The target was an AraC-like DNA-binding protein from Luteibacter.

Target sequence: MNESRLPPWARERLQRFIDAHLGRRLAISELASSIGYSESYFFRAFKASFGSTPHAYVLTRRLERACELMLATDDALSDIAVRCGLADQAHFTRRFRRAFDTPPGEWRRRERAVTFPP

Starting minibinder: MLTDRELQIQAIIYLLRVRMLGDPGAGFSPEVLRAAKRALRRRWERNPRLRRRRFSSFEEFLRAYRRA

Predicted starting complex, target first:
Amino acid sequence: MNESRLPPWARERLQRFIDAHLGRRLAISELASSIGYSESYFFRAFKASFGSTPHAYVLTRRLERACELMLATDDALSDIAVRCGLADQAHFTRRFRRAFDTPPGEWRRRERAVTFPP
Amino acid sequence: MLTDRELQIQAIIYLLRVRMLGDPGAGFSPEVLRAAKRALRRRWERNPRLRRRRFSSFEEFLRAYRRA
């Protein structure tokens, strides 16, 4: 059985590409093209290599970037959502709650208190 | 050179990367890794479910944190 995993150069290129473009719409065809693969082959190879679908991976990285901004800046949650490529604050809040089991505003307040104690 | 604030943020990013993706990836300095261990310990001490447990390795502790 020839199970195709992405070579190290392709994994690295995808990670850099995704990170550089989180703030905008990212089509799966665009990701596949960045490493020269067809979409169907790309889906299989990506999942074998990253352990998740491209959609789930990108969402996770967007939420991670949002957490970074929530700690590093005083930007409003609505601005952070848009900057991270999430449709709006309501969409961001739903996705964040699903991933973290708490609203993003509450997470921000608690994490800042633990991370930057008086 | 990272400020103390930047160091703490990077430590949290490390922990989030592990929690959400299972693999922190490359690019974190030893100083960030040490800060992440301290940050994780603080969270362990504040979480009653985790505080009562003993862990045989840092990897085991991270795994428990991922689920808490």
């Amino acid at each position: 059985m020839n199970e195709s995993r992405l070579p190290p150069w392709a994994r690295e290129r995808l990670q850099r590409f995704i990170d550089a473009h989180l703030g905008r719409r990212l089509a799966i065809s665009e990701l596949a093209s960045s490493i020269g693969y067809s979409e169907s082959y790309f889906f299989r190879a990506f999942k074998a290599s990253f352990g998740s679908t491209p959609h789930a991976y990108v969402l996770t990285r967007r939420l991670e970037r949002a957490c970074e901004l929530m700690l590093a800046t005083d930007d409003a949650l609505s601005d952070i959502a848009v900057r991270c490529g999430l449709a709006d604050q309501a969409h961001f809040t739903r996705r964040f709650r699903r991933a973290f089991d708490t609203p993003p505003g509450e997470w921000r307040r608690r994490e800042r208190a633990v991370t930057f104690p008086p | 050179m990272l400020t103390d604030r930047e160091l703490q943020i990077q430590a949290i990013i490390y922990l989030l990367r592990v929690r959400m993706l299972g693999d922190p990836g490359a690019g974190f300095s030893p100083e960030v890794l040490r800060a992440a261990k301290r940050a994780l310990r603080r969270r362990w001490e504040r979480n009653p479910r985790l505080r009562r447990r003993r862990f045989s390795s840092f990897e085991e502790f991270l795994r428990a944190y991922r689920r808490a």

All structures and binding outcomes here were predicted from modeled complexes, not measured.

## Variant 1

The starting binder, the first template, received Arg5 to Glu, Ile13 to Pro and Arg43 to Ala. Arg5 had hydrogen-bonded to target Leu71's backbone, Ile13 had touched target Glu68, and Arg43 had paired with target Glu111. The mutations were predicted to hurt binding greatly. No reliable pose emerged; proline may have disrupted the first helix.

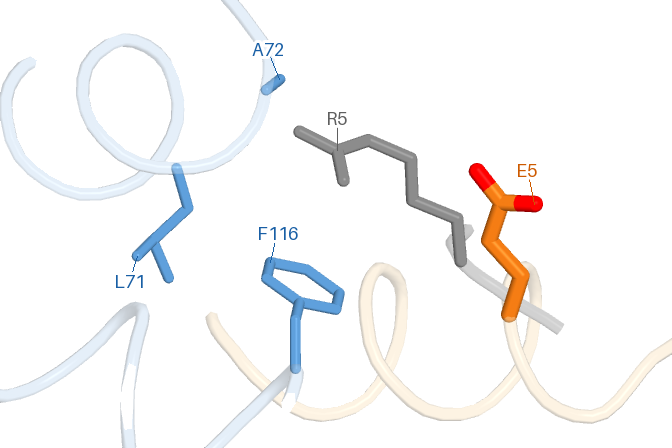
Arg5 to Glu overlaid on the template's pose near target Leu71, Ala72 and Phe116, with the old side chain gray, the new orange and the target blue. Throughout, dashed lines are the polar contacts of just the one model drawn; a bond that most other predictions lack is treated as absent in the text.

## Variant 2

Ile12 to Ala shortened a first-helix side chain that had rested on target Leu71. Predicted binding was much stronger, and this became the template. The binder shifted: Ala12 met target Trp107, and binder Gln8 gained hydrogen bonds to target Glu111. The smaller residue probably let the helix settle closer.

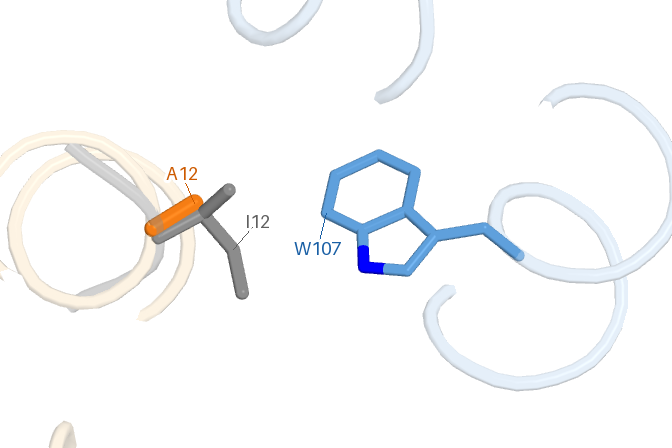
Ile12 to Ala beside target Trp107, with the old binder overlaid on the new pose.

## Variant 3

The mutations were Arg5 to Gly, Ala12 to Gly, Arg19 to Glu and Asn47 to Phe. The old residues had contacted target Leu71, Trp107, Asp101 and Asp101's backbone, respectively. The prediction was a large loss of affinity. The pose was uncertain. Glycines may have loosened the helix, and Glu19 would have replaced a salt bridge with repulsion.

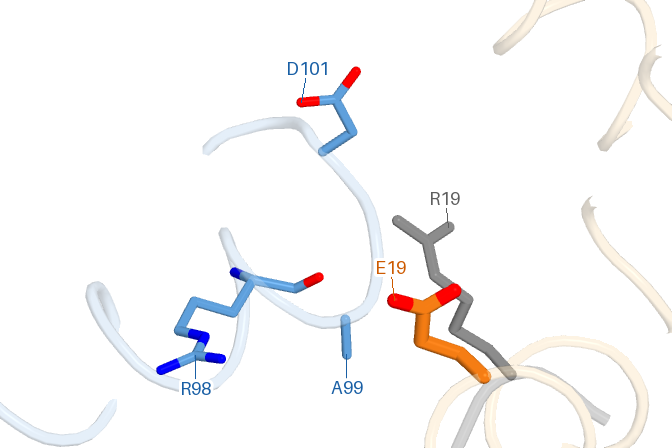
Arg19 to Glu near target Arg98, Ala99 and Asp101.

## Variant 4

Arg19 to Lys came with Gly25 to Gln and Tyr65 to Gln. Arg19 had paired with target Asp101, loop residue Gly25 had no steady partner, and Tyr65 had grazed target Ala99. Predicted binding dropped sharply. Without a dependable pose, contacts could not explain the loss.

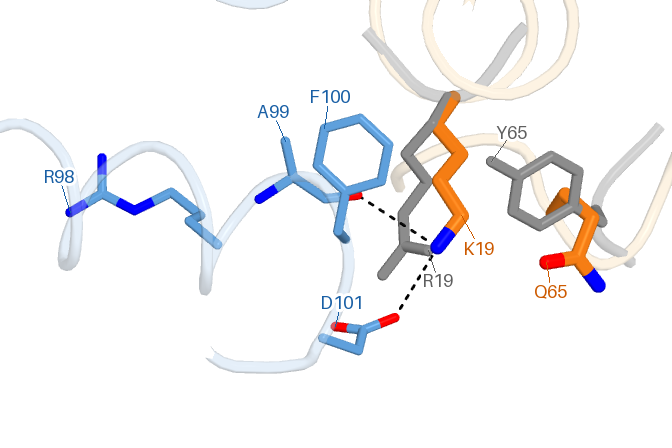
Arg19 to Lys and Tyr65 to Gln near target Ala99, Phe100 and Asp101.

## Variant 5

Ile13 to Gln replaced a first-helix residue lying against target Glu64 and Glu68. In the model, this neither helped nor hurt binding, and the template stayed. Gln13 still touched Glu64 and hydrogen-bonded to its backbone, perhaps offsetting the lost Glu68 contact.

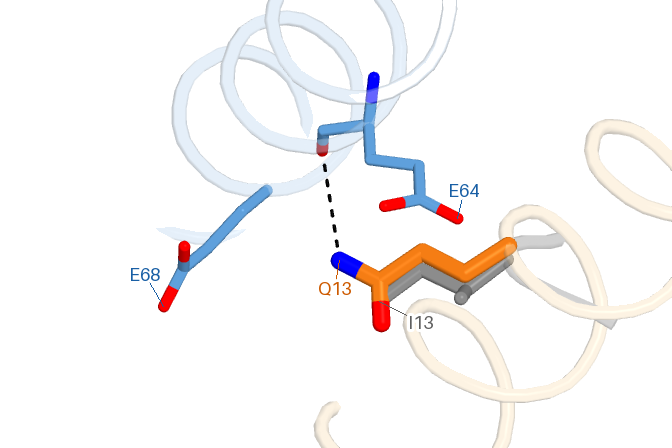
Ile13 to Gln beside target Glu64 and Glu68.

## Variant 6

Tyr65 to Gln was made alone, in the fourth helix, where the ring had skimmed target Ala99. Predicted binding was far weaker than the template's. Gln65 found no steady partner, the pose shifted, and binder Arg42 lost target Glu111 and Val114. Tyrosine may have supported the binder's fold or orientation, and its removal could have accounted for variant 4.

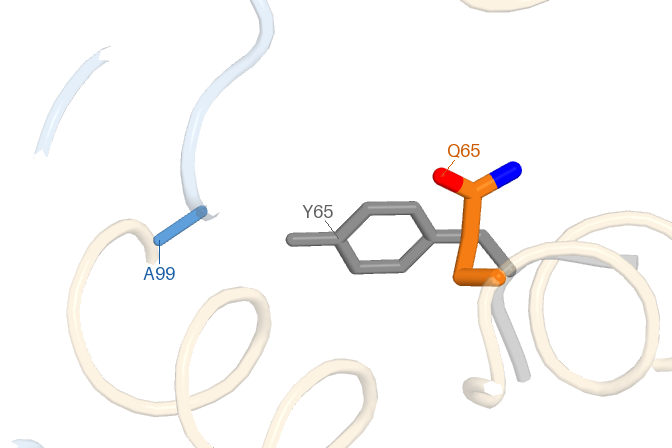
Tyr65 to Gln near target Ala99.

## Variant 7

This variant combined Arg5 to Tyr, Gln8 to Phe, Leu16 to Phe and Arg46 to Gln. Arg5, Gln8 and Arg46 had contacted target Leu71, Glu111 and Arg110, respectively; Leu16 had nestled among target Thr60, Leu63, Glu64 and Phe100. A large affinity loss was predicted. No convincing pose formed, possibly because the rings crowded the first helix's binding face.

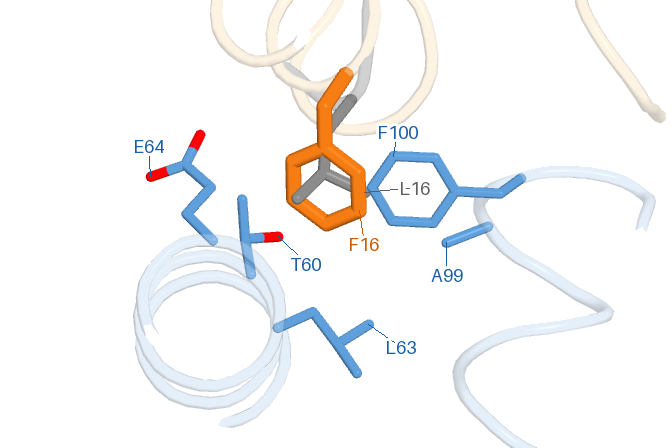
Leu16 to Phe among target Thr60, Leu63, Glu64 and Phe100.

## Variant 8

The mutations were Arg5 to Lys, Ile9 to Phe, Arg54 to Phe and Tyr65 to Phe. Arg5 and Ile9 had leaned on target Leu71, while Arg54 and Tyr65 had brushed target Asp101 and Ala99. Modeled binding dropped. Phe9 added target Cys67, but Lys5 lost the hydrogen bond to Leu71, and binder Ala12 left target Trp107. The first helix seemed less well seated.

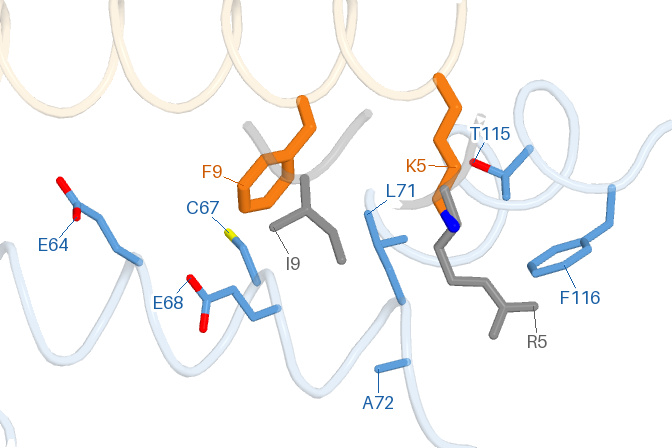
Ile9 to Phe and Arg5 to Lys near target Cys67, Glu68, Leu71 and Thr115.

## Variant 9

Gln8 to Pro, Ala12 to Gly and Leu21 to Asp all fell in the first helix. The old residues had met target Glu111, Trp107 and the Ala56, Tyr57 and Thr60 patch, respectively. The set was predicted to hurt binding badly. Its placement was unresolved. Proline and glycine could have destabilized the helix, and aspartate would have put charge on a largely nonpolar patch.

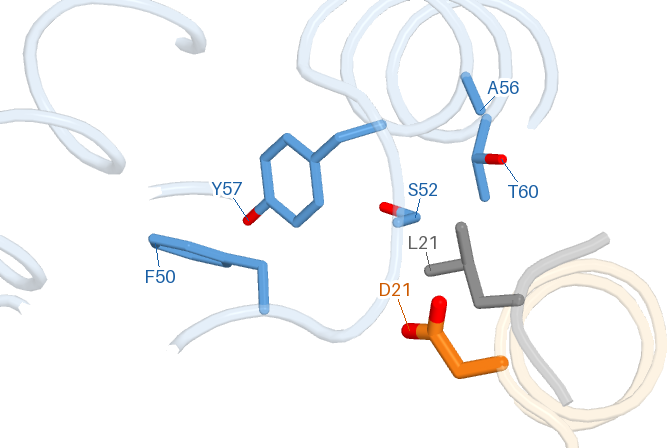
Leu21 to Asp overlaid on the template's pose near target Ala56, Tyr57 and Thr60.

## Variant 10

Arg5 to Glu, Gln8 to Ile and Arg46 to Gln replaced hydrogen-bond partners of target Leu71 and Glu111 and a neighbor of target Arg110. Computed binding fell well below the template's. Gln46 hydrogen-bonded to Arg110, but Glu5 and Ile8 made only packing contacts, and binder Ala12 lost target Trp107. The missing hydrogen bonds probably outweighed the new one.

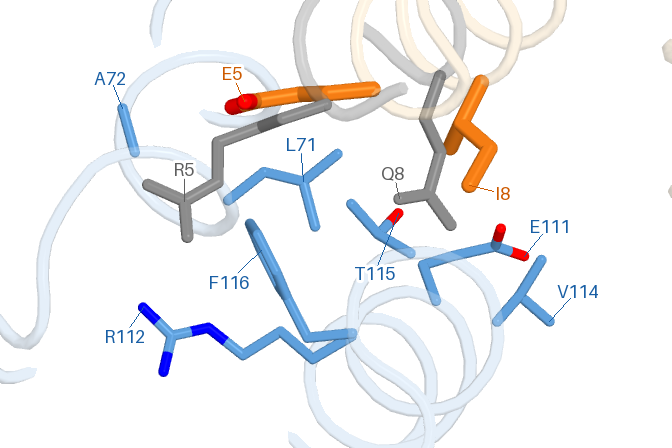
Gln8 to Ile and Arg5 to Glu near target Leu71, Glu111 and Thr115.

## Variant 11

The first helix received Arg5 to Tyr, Ile13 to Tyr, Leu16 to Val and Arg19 to Lys. These positions had contacted target Leu71, Glu68, Phe100 and Asp101, respectively. The predicted result was a steep loss of affinity. No trustworthy pose remained. Valine may have underfilled Leu16's site, though its effect was not isolated.

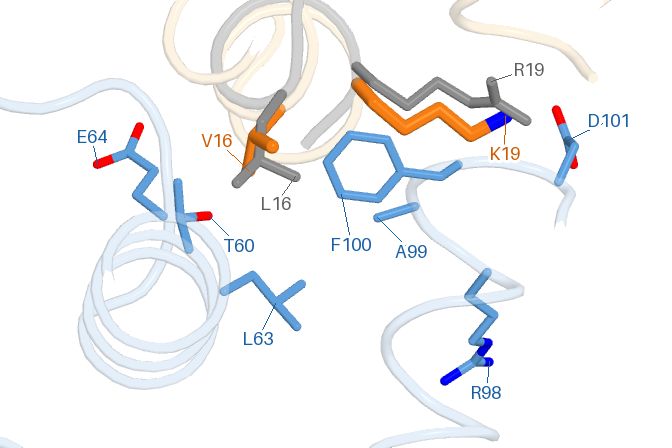
Leu16 to Val and Arg19 to Lys near target Leu63, Phe100 and Asp101.

## Variant 12

The mutations were Arg17 to Ile, Arg19 to Tyr, Arg42 to Lys and Arg46 to Leu. The first three arginines had formed salt bridges with target Glu64, Asp101 and Glu111; Arg46 had adjoined target Arg110. Predicted binding plunged. The model settled on no clear pose, perhaps because less positive charge faced the target's acidic residues.

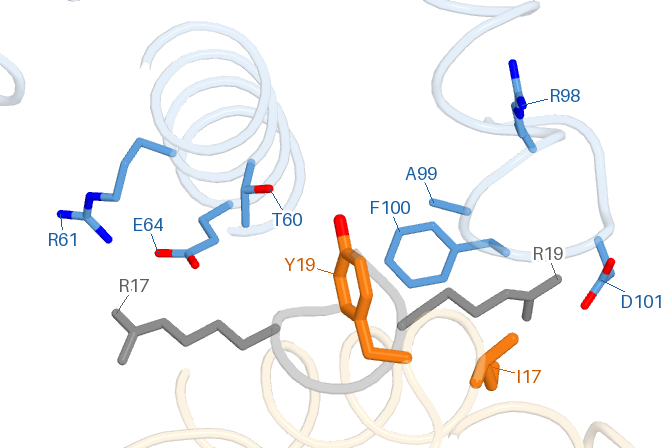
Arg19 to Tyr and Arg17 to Ile overlaid on the template's pose near target Arg61, Glu64 and Asp101.

## Variant 13

Arg19 to Lys joined Ala39 to Met, Arg43 to Ile and Leu62 to Glu. Arg19 had contacted target Ala99 and Asp101, and Arg43 target Phe100; the others had no steady partners. The combination was predicted to help binding and became the template.

From the second helix, Met39 reached target Trp107 and Glu111, and Ile43 rested on Phe100. Lys19 kept Ala99 without the salt bridge, while Glu62 stayed off the target. Binder Leu15 gained Phe100, and Tyr65 hydrogen-bonded to Ala99's backbone. Better nonpolar coverage of the target's rings plausibly helped, though no mutation could be credited alone.

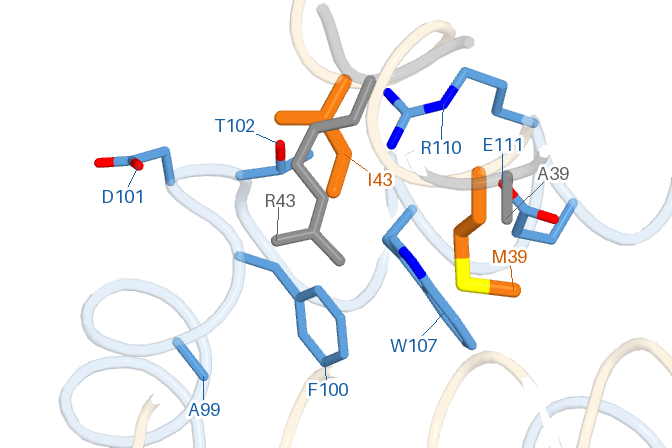
Arg43 to Ile and Ala39 to Met near target Phe100, Trp107 and Glu111.

## Variant 14

The mutations were Arg5 to Glu, Leu16 to Gln and Arg46 to His. Arg5 had touched target Leu71, Leu16 target Leu63 and Phe100, and Arg46 target Arg110. Modeled binding was much weaker than the template's. The pose was unreliable; burying polar glutamine against those nonpolar residues may have been costly.

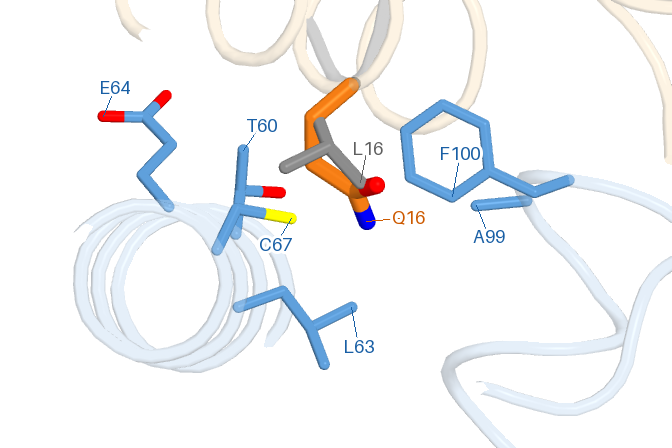
Leu16 to Gln overlaid on the template's pose near target Leu63, Glu64 and Phe100.

## Variant 15

Ala12 to Leu enlarged the residue facing target Cys67 and Trp107. A loss of affinity was predicted. Leu12 additionally reached target Leu71 and Phe100, but binder Leu21 lost target Ala56 and Met39 lost target Glu111. Like the original isoleucine, leucine probably wedged the surfaces apart.

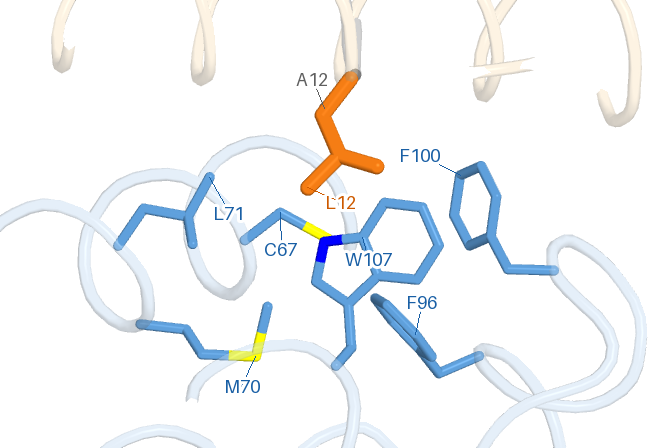
Ala12 to Leu among target Cys67, Leu71, Phe100 and Trp107.

## Variant 16

Met20 to Ile came with Arg46 to Ser and Phe61 to Tyr. Met20 had lain against target Leu59, Thr60 and Leu63, Arg46 against target Arg110, and Phe61 lightly against target Asp101. Predicted binding rose, and all three were kept. Ile20 met target Ala56 and Leu59, Ser46 hydrogen-bonded to Arg110, and Tyr61 to Asp101. The hydroxyls likely suited these charged partners, although the individual contributions remained unknown.

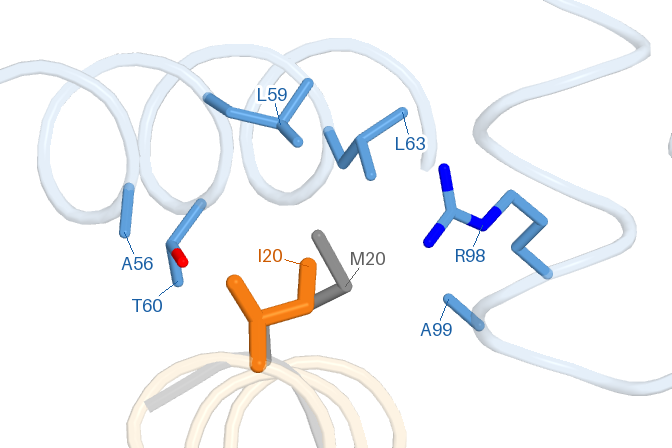
Met20 to Ile near target Ala56, Leu59, Thr60 and Leu63.

## The final design

Variant 16 was the best overall, with predicted binding far stronger than the start's. It carried the mutations of variants 2, 13 and 16.

Final sequence: MLTDRELQIQAAIYLLRVKILGDPGAGFSPEVLRAAKRMLRRIWESNPRLRRRRFSSFEEYERAYRRA

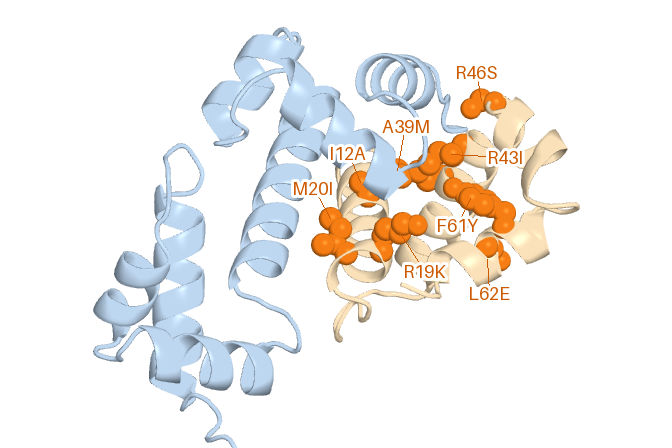
The final complex, with the target pale blue, the binder pale orange and side chains differing from the start as orange spheres.

The predictions favored a closely seated first helix, with small Ala12 facing target Cys67 and Trp107. Around it they favored aliphatic binder residues: Leu15, Leu16 and Ile43 on target Phe100, Met39 on target Trp107, and Ile20 and Leu21 near target Ala56.

At the polar edges, the favored design paired binder Arg5 with target Leu71's backbone, Gln8 and Arg42 with target Glu111, Arg17 with target Glu64, Ser46 with target Arg110, and Tyr61 with target Asp101. Binder position 13 tolerated isoleucine or glutamine.

Single mutations argued against bulk at binder position 12 and glutamine in place of Tyr65. Less conclusively, combined mutations argued against replacing Arg5, Gln8 or Leu16, or putting proline or glycine into the first helix.